The target is a response regulator receiver protein from Geobacteraceae. Proteins of this family relay signals in bacterial two-component systems, typically by accepting a phosphoryl group on an aspartate.

Target sequence: MRSLIVDDDDIGRLMLATFLEDFGPCDQAENGQQALDLIDAATAEGNSYNLICLDIVMPVMDGTTTLRGIRERDQKQGGRTKVFMISACSSPEDIQDAFFEGDCDDYVVKPFQREAVSQMLQRHKLI

The site combines a helical face, a strand edge and nearby loops. Pro92, Ile95, Gln96, Phe99 and Phe100 form a largely nonpolar helical patch. Beside it run strand residues Asp106, Tyr107, Val108 and Val109. Charge sits around this core: Arg80, Lys82, Lys110 and Arg123 are basic, Asp103, Asp105 and Asp106 acidic.

The binder is a 65-residue minibinder.

Starting binder sequence: MSLYERIREELAKAKTREEKLEVMKRFSKEYEREAEALGYNEEVKRAFLQFFAELLREIKEEERQ

In its predicted complex, helices 2 and 3 of the binder made the contacts. Leu49, Phe52 and Leu56 covered the target's nonpolar patch, Gln50 hydrogen-bonded to the backbone of target Tyr107 and Val109, and Lys60 paired with target Asp103. All effects below are a prediction model's scoring of modelled interfaces; none has been confirmed by experiment.

The first mutant carried R57F, in binder helix 3. Arg57 had formed a salt bridge with target Asp106 and lain against target Phe99, but it also sat near target Arg123, a like charge. The mutant outperformed the start in silico and became the running best. Phe57 kept the contacts with Phe99, Asp106 and Arg123, without the salt bridge, and added His124. An aromatic ring probably suits Phe99, and the edit removed a positive charge from beside Arg123.

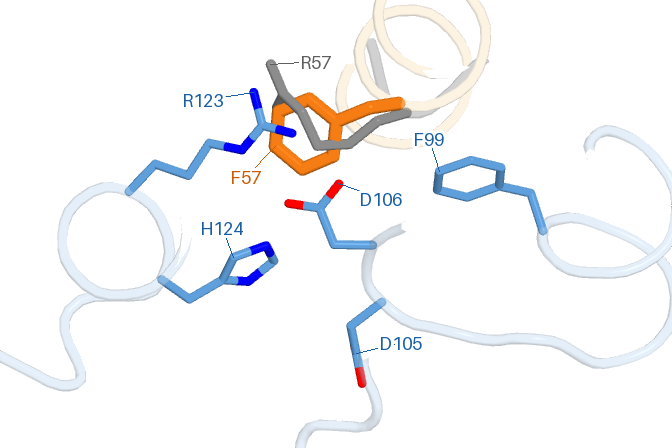
R57F, with the old side chain in gray, the new one in orange, and target residues Phe99, Asp105, Asp106, Arg123 and His124 in blue. Only one of the repeated predictions is pictured each time, with dashes for its possible hydrogen bonds; a bond that most other predictions lack is treated as absent in the text.

The next mutant combined E32K in helix 2 with L49I in helix 3. Glu32 had rested against target Pro92, and Leu49 against target Ser90, Pro92 and Ile95. The pair was expected to reduce affinity, so the running best stood. Lys32 formed a salt bridge with target Glu93 instead, while Ile49 exchanged Ile95 for Val109. Binder Tyr31 also left Pro92, and Gln50 lost its hydrogen bond to the backbone of Tyr107. The new salt bridge apparently did not make up for these losses.

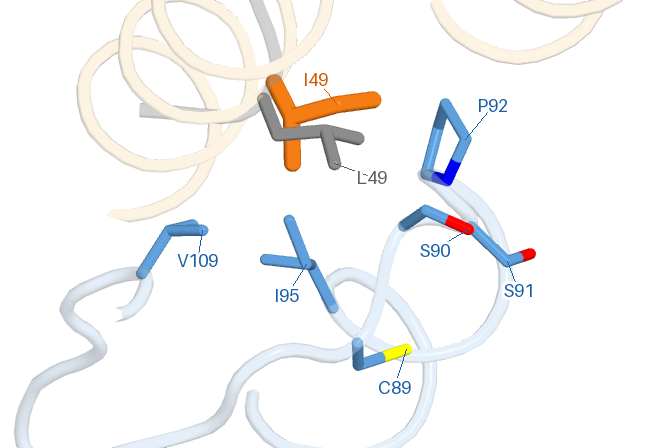
L49I beside target residues Ser90, Pro92, Ile95 and Val109.

R17L and K25R, both in helix 2, came together. Arg17 had lain against target Phe100; Lys25 had only grazed target Gln96. This mutant was expected to enhance affinity and was carried forward as the running best. Leu17 stayed on Phe100 and Arg25 still grazed Gln96, while the backbone of binder Leu21 gained a hydrogen bond to Gln96. A nonpolar side chain plausibly suits Phe100 better than a charged one, though the two edits were not separated.

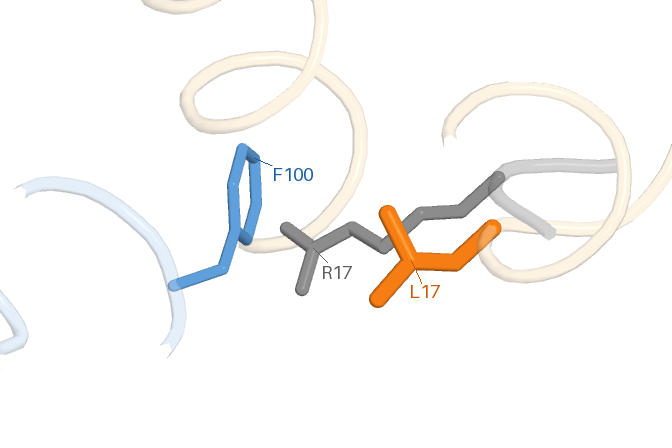
R17L beside target residue Phe100.

E58Q changed a helix 3 residue that had no lasting contact with the target. Its predicted affinity was about the same as that of the running best, which was kept. Gln58 found no lasting contact either, so removing this charge seems to have mattered little.

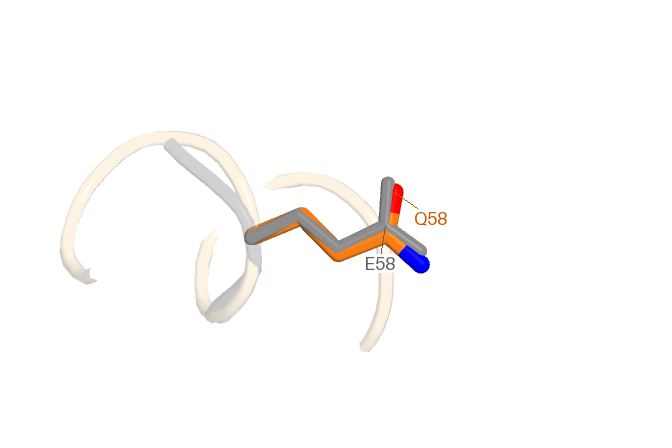
E58Q, with no target residue close enough to be drawn.

Three helix 3 edits followed in one mutant: R46Q, E54Y and F57W. Arg46 had hydrogen-bonded to the backbone of target Val109 and Pro111, Glu54 had held a salt bridge with target Arg123, and Phe57 had covered Phe99, Asp106 and Arg123. In silico the mutant was level with the running best and did not replace it. Gln46 retained both backbone hydrogen bonds, Tyr54 lay against Arg123 without the salt bridge, and Trp57 added a hydrogen bond to His124. Elsewhere, the hydrogen bond from Leu21's backbone disappeared. Gains and losses may have cancelled.

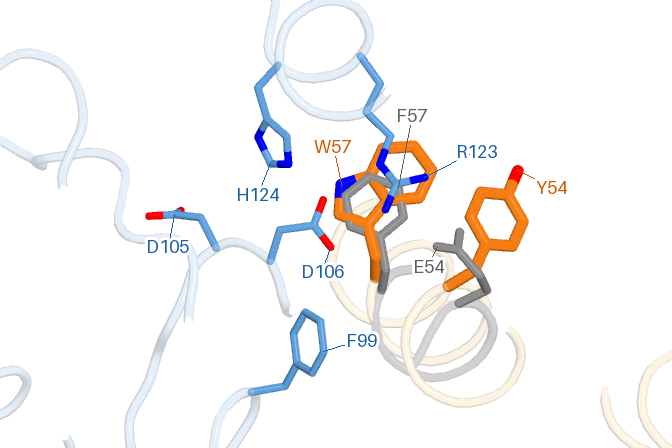
F57W and E54Y beside target residues Phe99, Asp106, Arg123 and His124.

Another helix 3 mutant joined R46D, F52L and E54L. The old residues were Arg46, bonded to the backbone of target Val109 and Pro111; Phe52, set against target Pro92; and Glu54, paired with target Arg123. The mutant underperformed in silico and was dropped. Asp46 kept only a contact with Val109, Leu52 remained on Pro92, and Leu54 merely brushed Arg123. Loss of the charge pairing at position 54 is one likely contributor, but the three edits cannot be ranked.

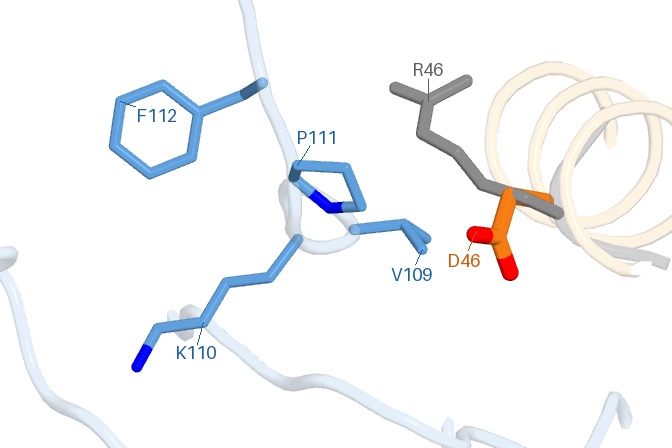
R46D beside target residues Val109, Lys110 and Pro111.

F52H and F57W then replaced two aromatic residues of helix 3. Phe52 had lain on target Pro92, and Phe57 on target Phe99, Asp106 and Arg123. The mutant was expected to reduce affinity, leaving the running best in place. Both new side chains kept those same contacts, but Tyr31 came off Pro92 and Arg46 lost its hydrogen bond to the backbone of Val109. The more polar histidine may suit Pro92 less well than phenylalanine.

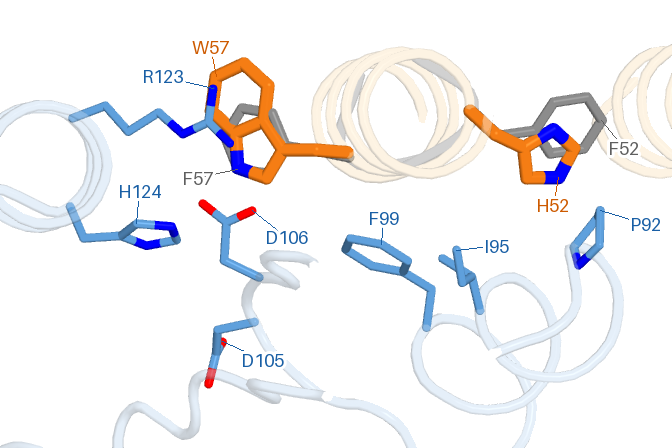
F57W and F52H beside target residues Pro92, Phe99, Asp106, Arg123 and His124.

The following mutant held L49K, E54S and I59V, all in helix 3. Leu49 had reached target Ser90, Ser91, Pro92, Ile95 and Val109; Glu54 had paired with target Arg123; Ile59 had covered target Phe100. A large drop in affinity was predicted, and the running best was retained. Lys49 gained a hydrogen bond to the backbone of Ser90 but otherwise kept only Ile95. Ser54 lost the target altogether, while Val59 stayed on Phe100. A charged side chain probably fits the nonpolar surroundings of position 49 poorly.

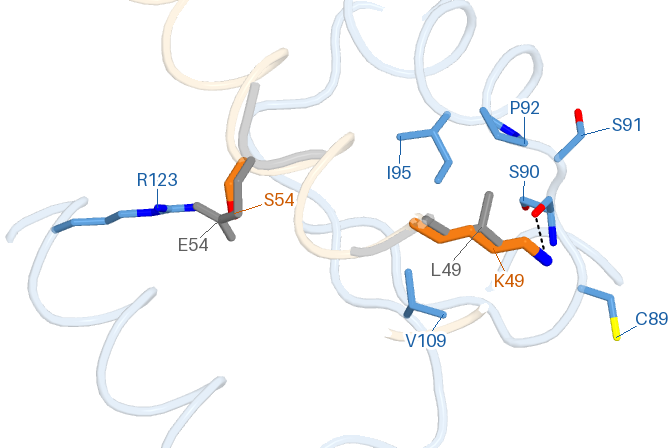
L49K and E54S beside target residues Ser90, Pro92, Ile95, Val109 and Arg123.

E10A in helix 1 was combined with R25K and S28G in helix 2. Glu10 had no lasting contact with the target, Arg25 grazed target Gln96, and Ser28 lay against target Pro92. The mutant outperformed the running best in silico and took its place, returning position 25 to its original lysine. Ala10 also made no lasting contact, Lys25 still grazed Gln96, and Gly28 only skimmed Pro92. Two other contacts, Leu21 against Gln96 and Lys60 against Phe99, were lost. The contacts do not explain the gain, and none of the three edits can claim it.

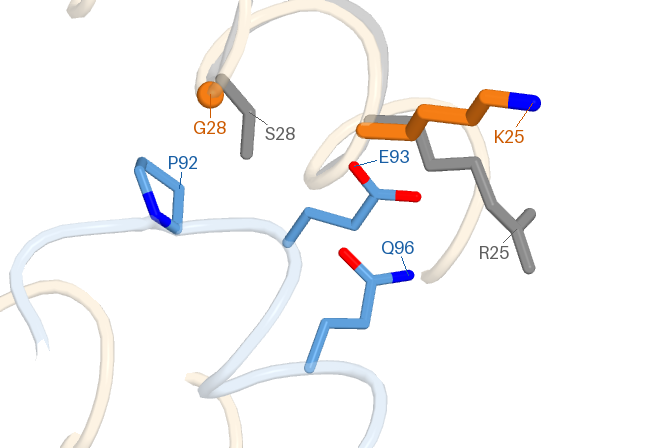
S28G and R25K beside target residues Pro92, Glu93 and Gln96.

E63D shortened an acidic side chain near the end of helix 3, where Glu63 had no lasting contact with the target. The mutant was expected to leave affinity about unchanged, and the running best stayed. Asp63 made no lasting contact either, consistent with a conservative edit at the rim.

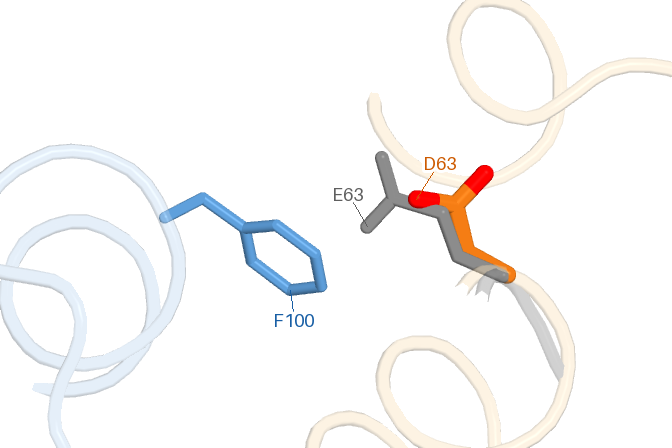
E63D beside target residue Phe100.

M24L and K25N altered neighbouring helix 2 residues, each of which had only grazed target Gln96. Together they underperformed in silico and were not carried forward. Leu24 and Asn25 still just grazed Gln96. Binder Leu21 now lay against that residue, but its backbone hydrogen bond there was gone. That loss may have contributed, though such small changes explain the result only weakly.

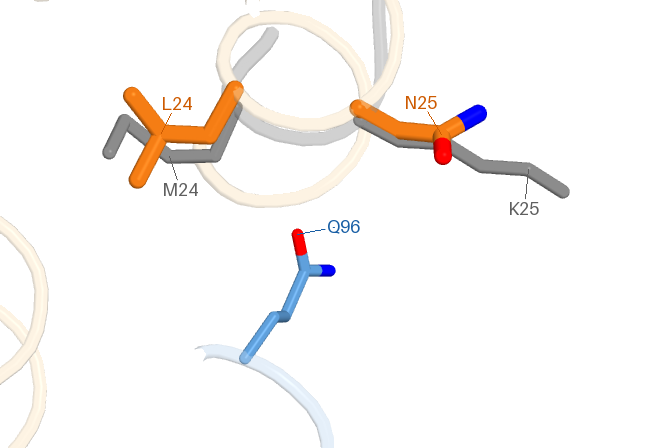
M24L and K25N beside target residue Gln96.

G28K put a long, charged side chain into helix 2 where Gly28 had barely met target Pro92. This single edit was expected to reduce affinity strongly, so glycine remained. Lys28 did lie on Pro92 and form a salt bridge with target Glu93. Yet binder Tyr31 and Glu32 both lost Pro92, and Leu21's backbone hydrogen bond to Gln96 vanished. The bulk of lysine probably disturbed its neighbours at a cost the salt bridge did not cover.

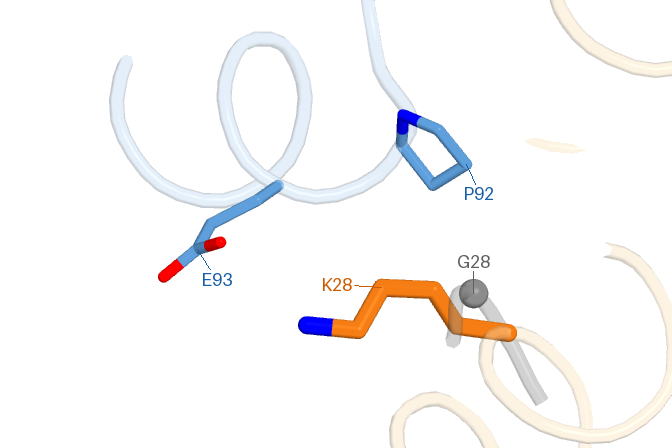
G28K beside target residues Pro92 and Glu93.

R46F, L49E and F57E changed three helix 3 contacts at once. Arg46 had lain against target Val109, Lys110 and Pro111; Leu49 against Ser90, Pro92 and Ile95; Phe57 against Phe99, Asp106, Arg123 and His124. The mutant fell far below the running best in silico and was rejected. The binder was modelled in a different pose, with Phe46 on Pro92 and neither new glutamate in lasting contact. Acidic side chains probably replace Leu49 and Phe57 poorly, but the shifted pose prevents a residue-by-residue account.

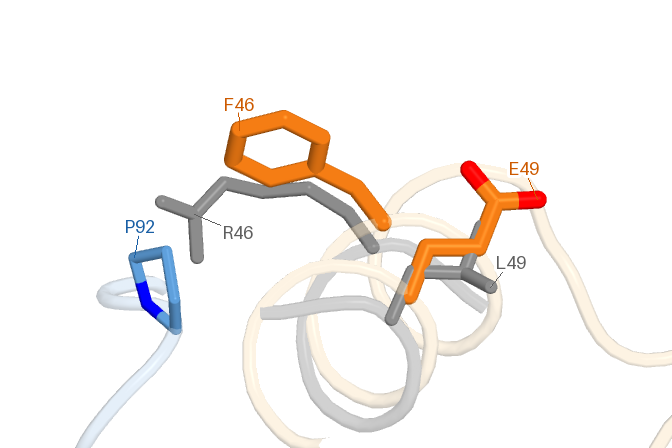
R46F and L49E beside target residue Pro92, with the old binder laid onto the new pose.

Q50L and K60N came next, both in helix 3. Gln50 had hydrogen-bonded to the backbone of target Tyr107 and Val109. Lys60 had paired with target Asp103, hydrogen-bonded to the backbone of Phe99 and Cys104, and lain on Phe100, despite nearby Arg80. The mutant was expected to reduce affinity, and the running best held. Leu50 kept only a contact with Val109, and Asn60 rested on Phe99 and Phe100. Binder Arg64 picked up a salt bridge with Asp103. Even so, the polar contacts lost by the two edited residues probably cost more.

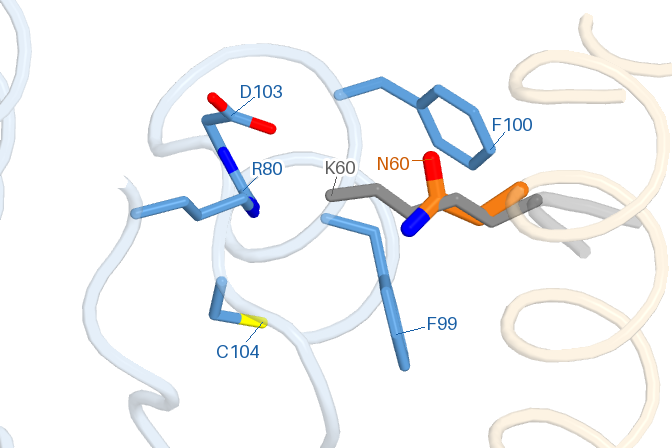
K60N beside target residues Arg80, Phe99, Phe100, Asp103 and Cys104.

E32A in helix 2 was joined by L56T and E63K in helix 3. Glu32 had rested on target Pro92, Leu56 had covered target Ile95, Gln96, Phe99 and Phe100, and Glu63 had made no lasting contact. Predicted affinity dropped sharply, and the mutant was set aside. Ala32 lost the target, Thr56 let go of Gln96, and Lys63 grazed Phe100. Binder Leu17 and Ile59 both came away from Phe100. The smaller, more polar threonine may have weakened the nonpolar contact, but its share is unknown.

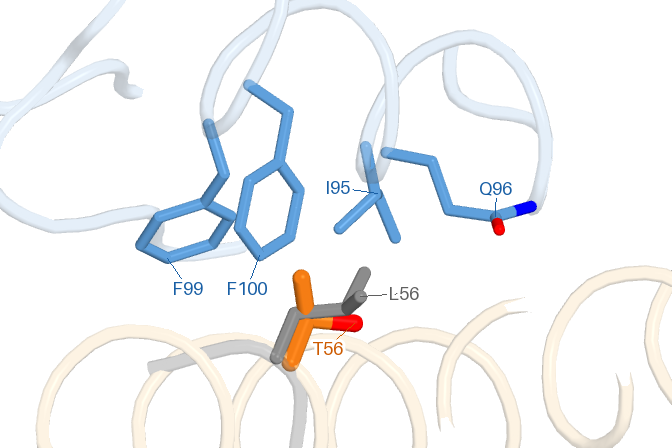
L56T beside target residues Ile95, Gln96, Phe99 and Phe100.

The next mutant carried E32L, L49E and F52A. Glu32 and Phe52 had both lain against target Pro92, and Leu49 against Ser90, Pro92 and Ile95. It performed far worse in silico than the running best, which was retained. The model did not settle on a reliable arrangement, so there are no new contacts to interpret. Putting a charge at 49 and removing the ring at 52 would both be expected to weaken a nonpolar patch.

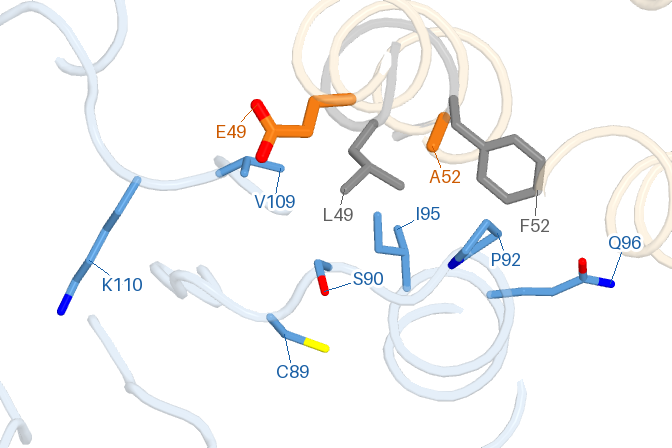
L49E and F52A beside target residues Ser90, Pro92, Ile95 and Val109, with the variant laid onto the earlier design's pose.

G28A and E32L in helix 2 were tested with E54L in helix 3. Gly28 had skimmed target Pro92, Glu32 had rested on it, and Glu54 had paired with target Arg123 while lying near Asp106, a like charge. The mutant was expected to reduce affinity by a wide margin and was discarded. Ala28 and Leu32 both lay on Pro92, but Leu54 only brushed Arg123. Tyr31 lost Pro92, and Leu21's backbone hydrogen bond to Gln96 was gone. The missing salt bridge may be part of the cost.

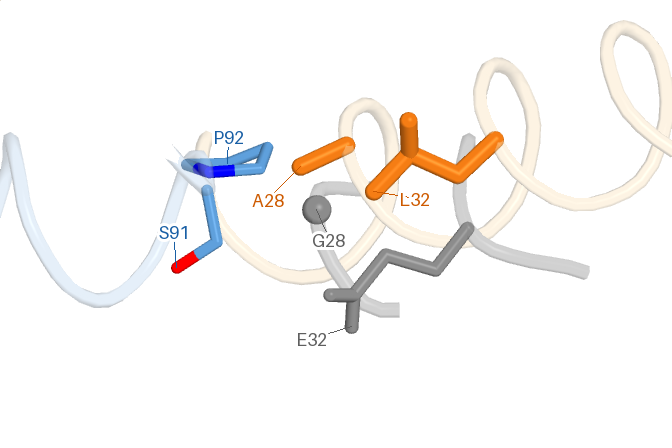
E32L and G28A beside target residues Ser91 and Pro92.

E32F in helix 2 was combined with E63M and R64D in helix 3. Glu32 had rested on target Pro92, Glu63 had made no lasting contact, and Arg64 had sat near target Lys82, a like charge. The mutant underperformed badly in silico, and the running best stayed. Phe32 left Pro92 and only grazed Ser90, Met63 settled against Phe100, and Asp64 touched nothing lasting. Leu17 lost Phe100, perhaps because methionine had taken up space there.

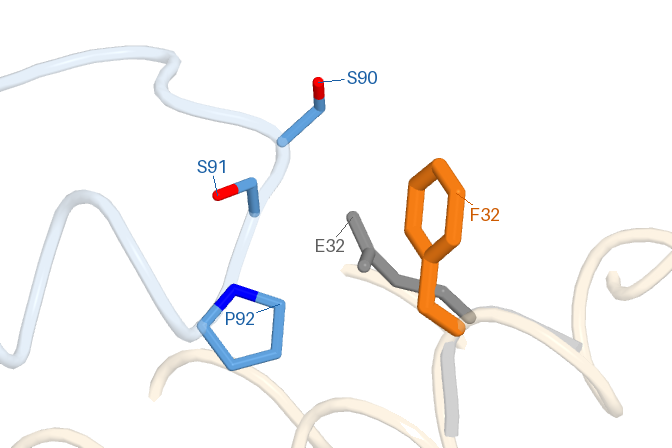
E32F beside target residues Ser90, Ser91 and Pro92.

The last mutant paired K25R in helix 2 with E54D in helix 3. Lys25 had grazed target Gln96, and Glu54 had formed a salt bridge with target Arg123 near Asp106. Predicted affinity was about the same, so the running best was kept. Arg25 grazed Gln96 as before, and Asp54 preserved the salt bridge. Both edits conserved charge, which probably explains the small effect.

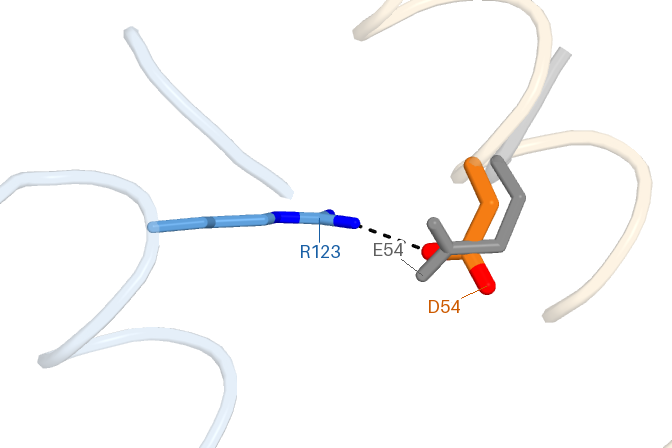
E54D beside target residue Arg123.

The best design overall was therefore the mutant that introduced E10A and S28G on top of R57F and R17L, with lysine at position 25 as in the start. It was predicted to bind far better than the starting design.

Final binder sequence: MSLYERIREALAKAKTLEEKLEVMKRFGKEYEREAEALGYNEEVKRAFLQFFAELLFEIKEEERQ

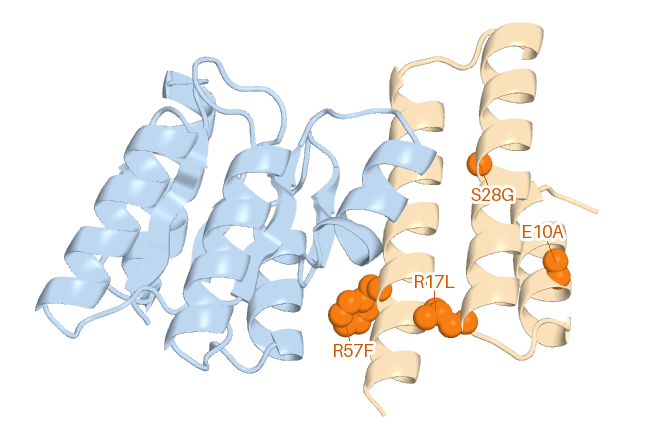
The whole final complex, with the target in pale blue, the binder in pale orange, and the side chains that differ from the start as orange spheres.

For this target, the predictions favor a nonpolar core on the binder, framed by a few well-placed polar contacts. Leucine at 49 and 56 and phenylalanine at 52 serve the patch from Pro92 to Phe100. Every replacement there scored worse, though always alongside other edits. Position 57 wants an aromatic: phenylalanine beat arginine on its own, tryptophan gave mixed results in combinations, and glutamate appeared in a mutant that did far worse. Leucine at 17 looks suited to Phe100, although it arrived with another edit.

Among the polar positions, an acid at 54 can pair with Arg123, and aspartate seems to serve about as well as glutamate. Gln50 and Lys60 are best kept for their backbone hydrogen bonds and, at 60, the salt bridge with Asp103; they were only changed together. Position 46 appears to accept glutamine as well as arginine, while aspartate and phenylalanine came with losses. Glu32 is also best left alone, since every mutant that changed it scored worse, but none tested it singly.

Glycine is favored at 28, where lysine alone was strongly unfavorable. The main things to avoid are charges in the nonpolar patch and bulk at 28. A new salt bridge should not be counted as a gain if it displaces existing contacts. Positions 58 and 63 offer little through conservative edits.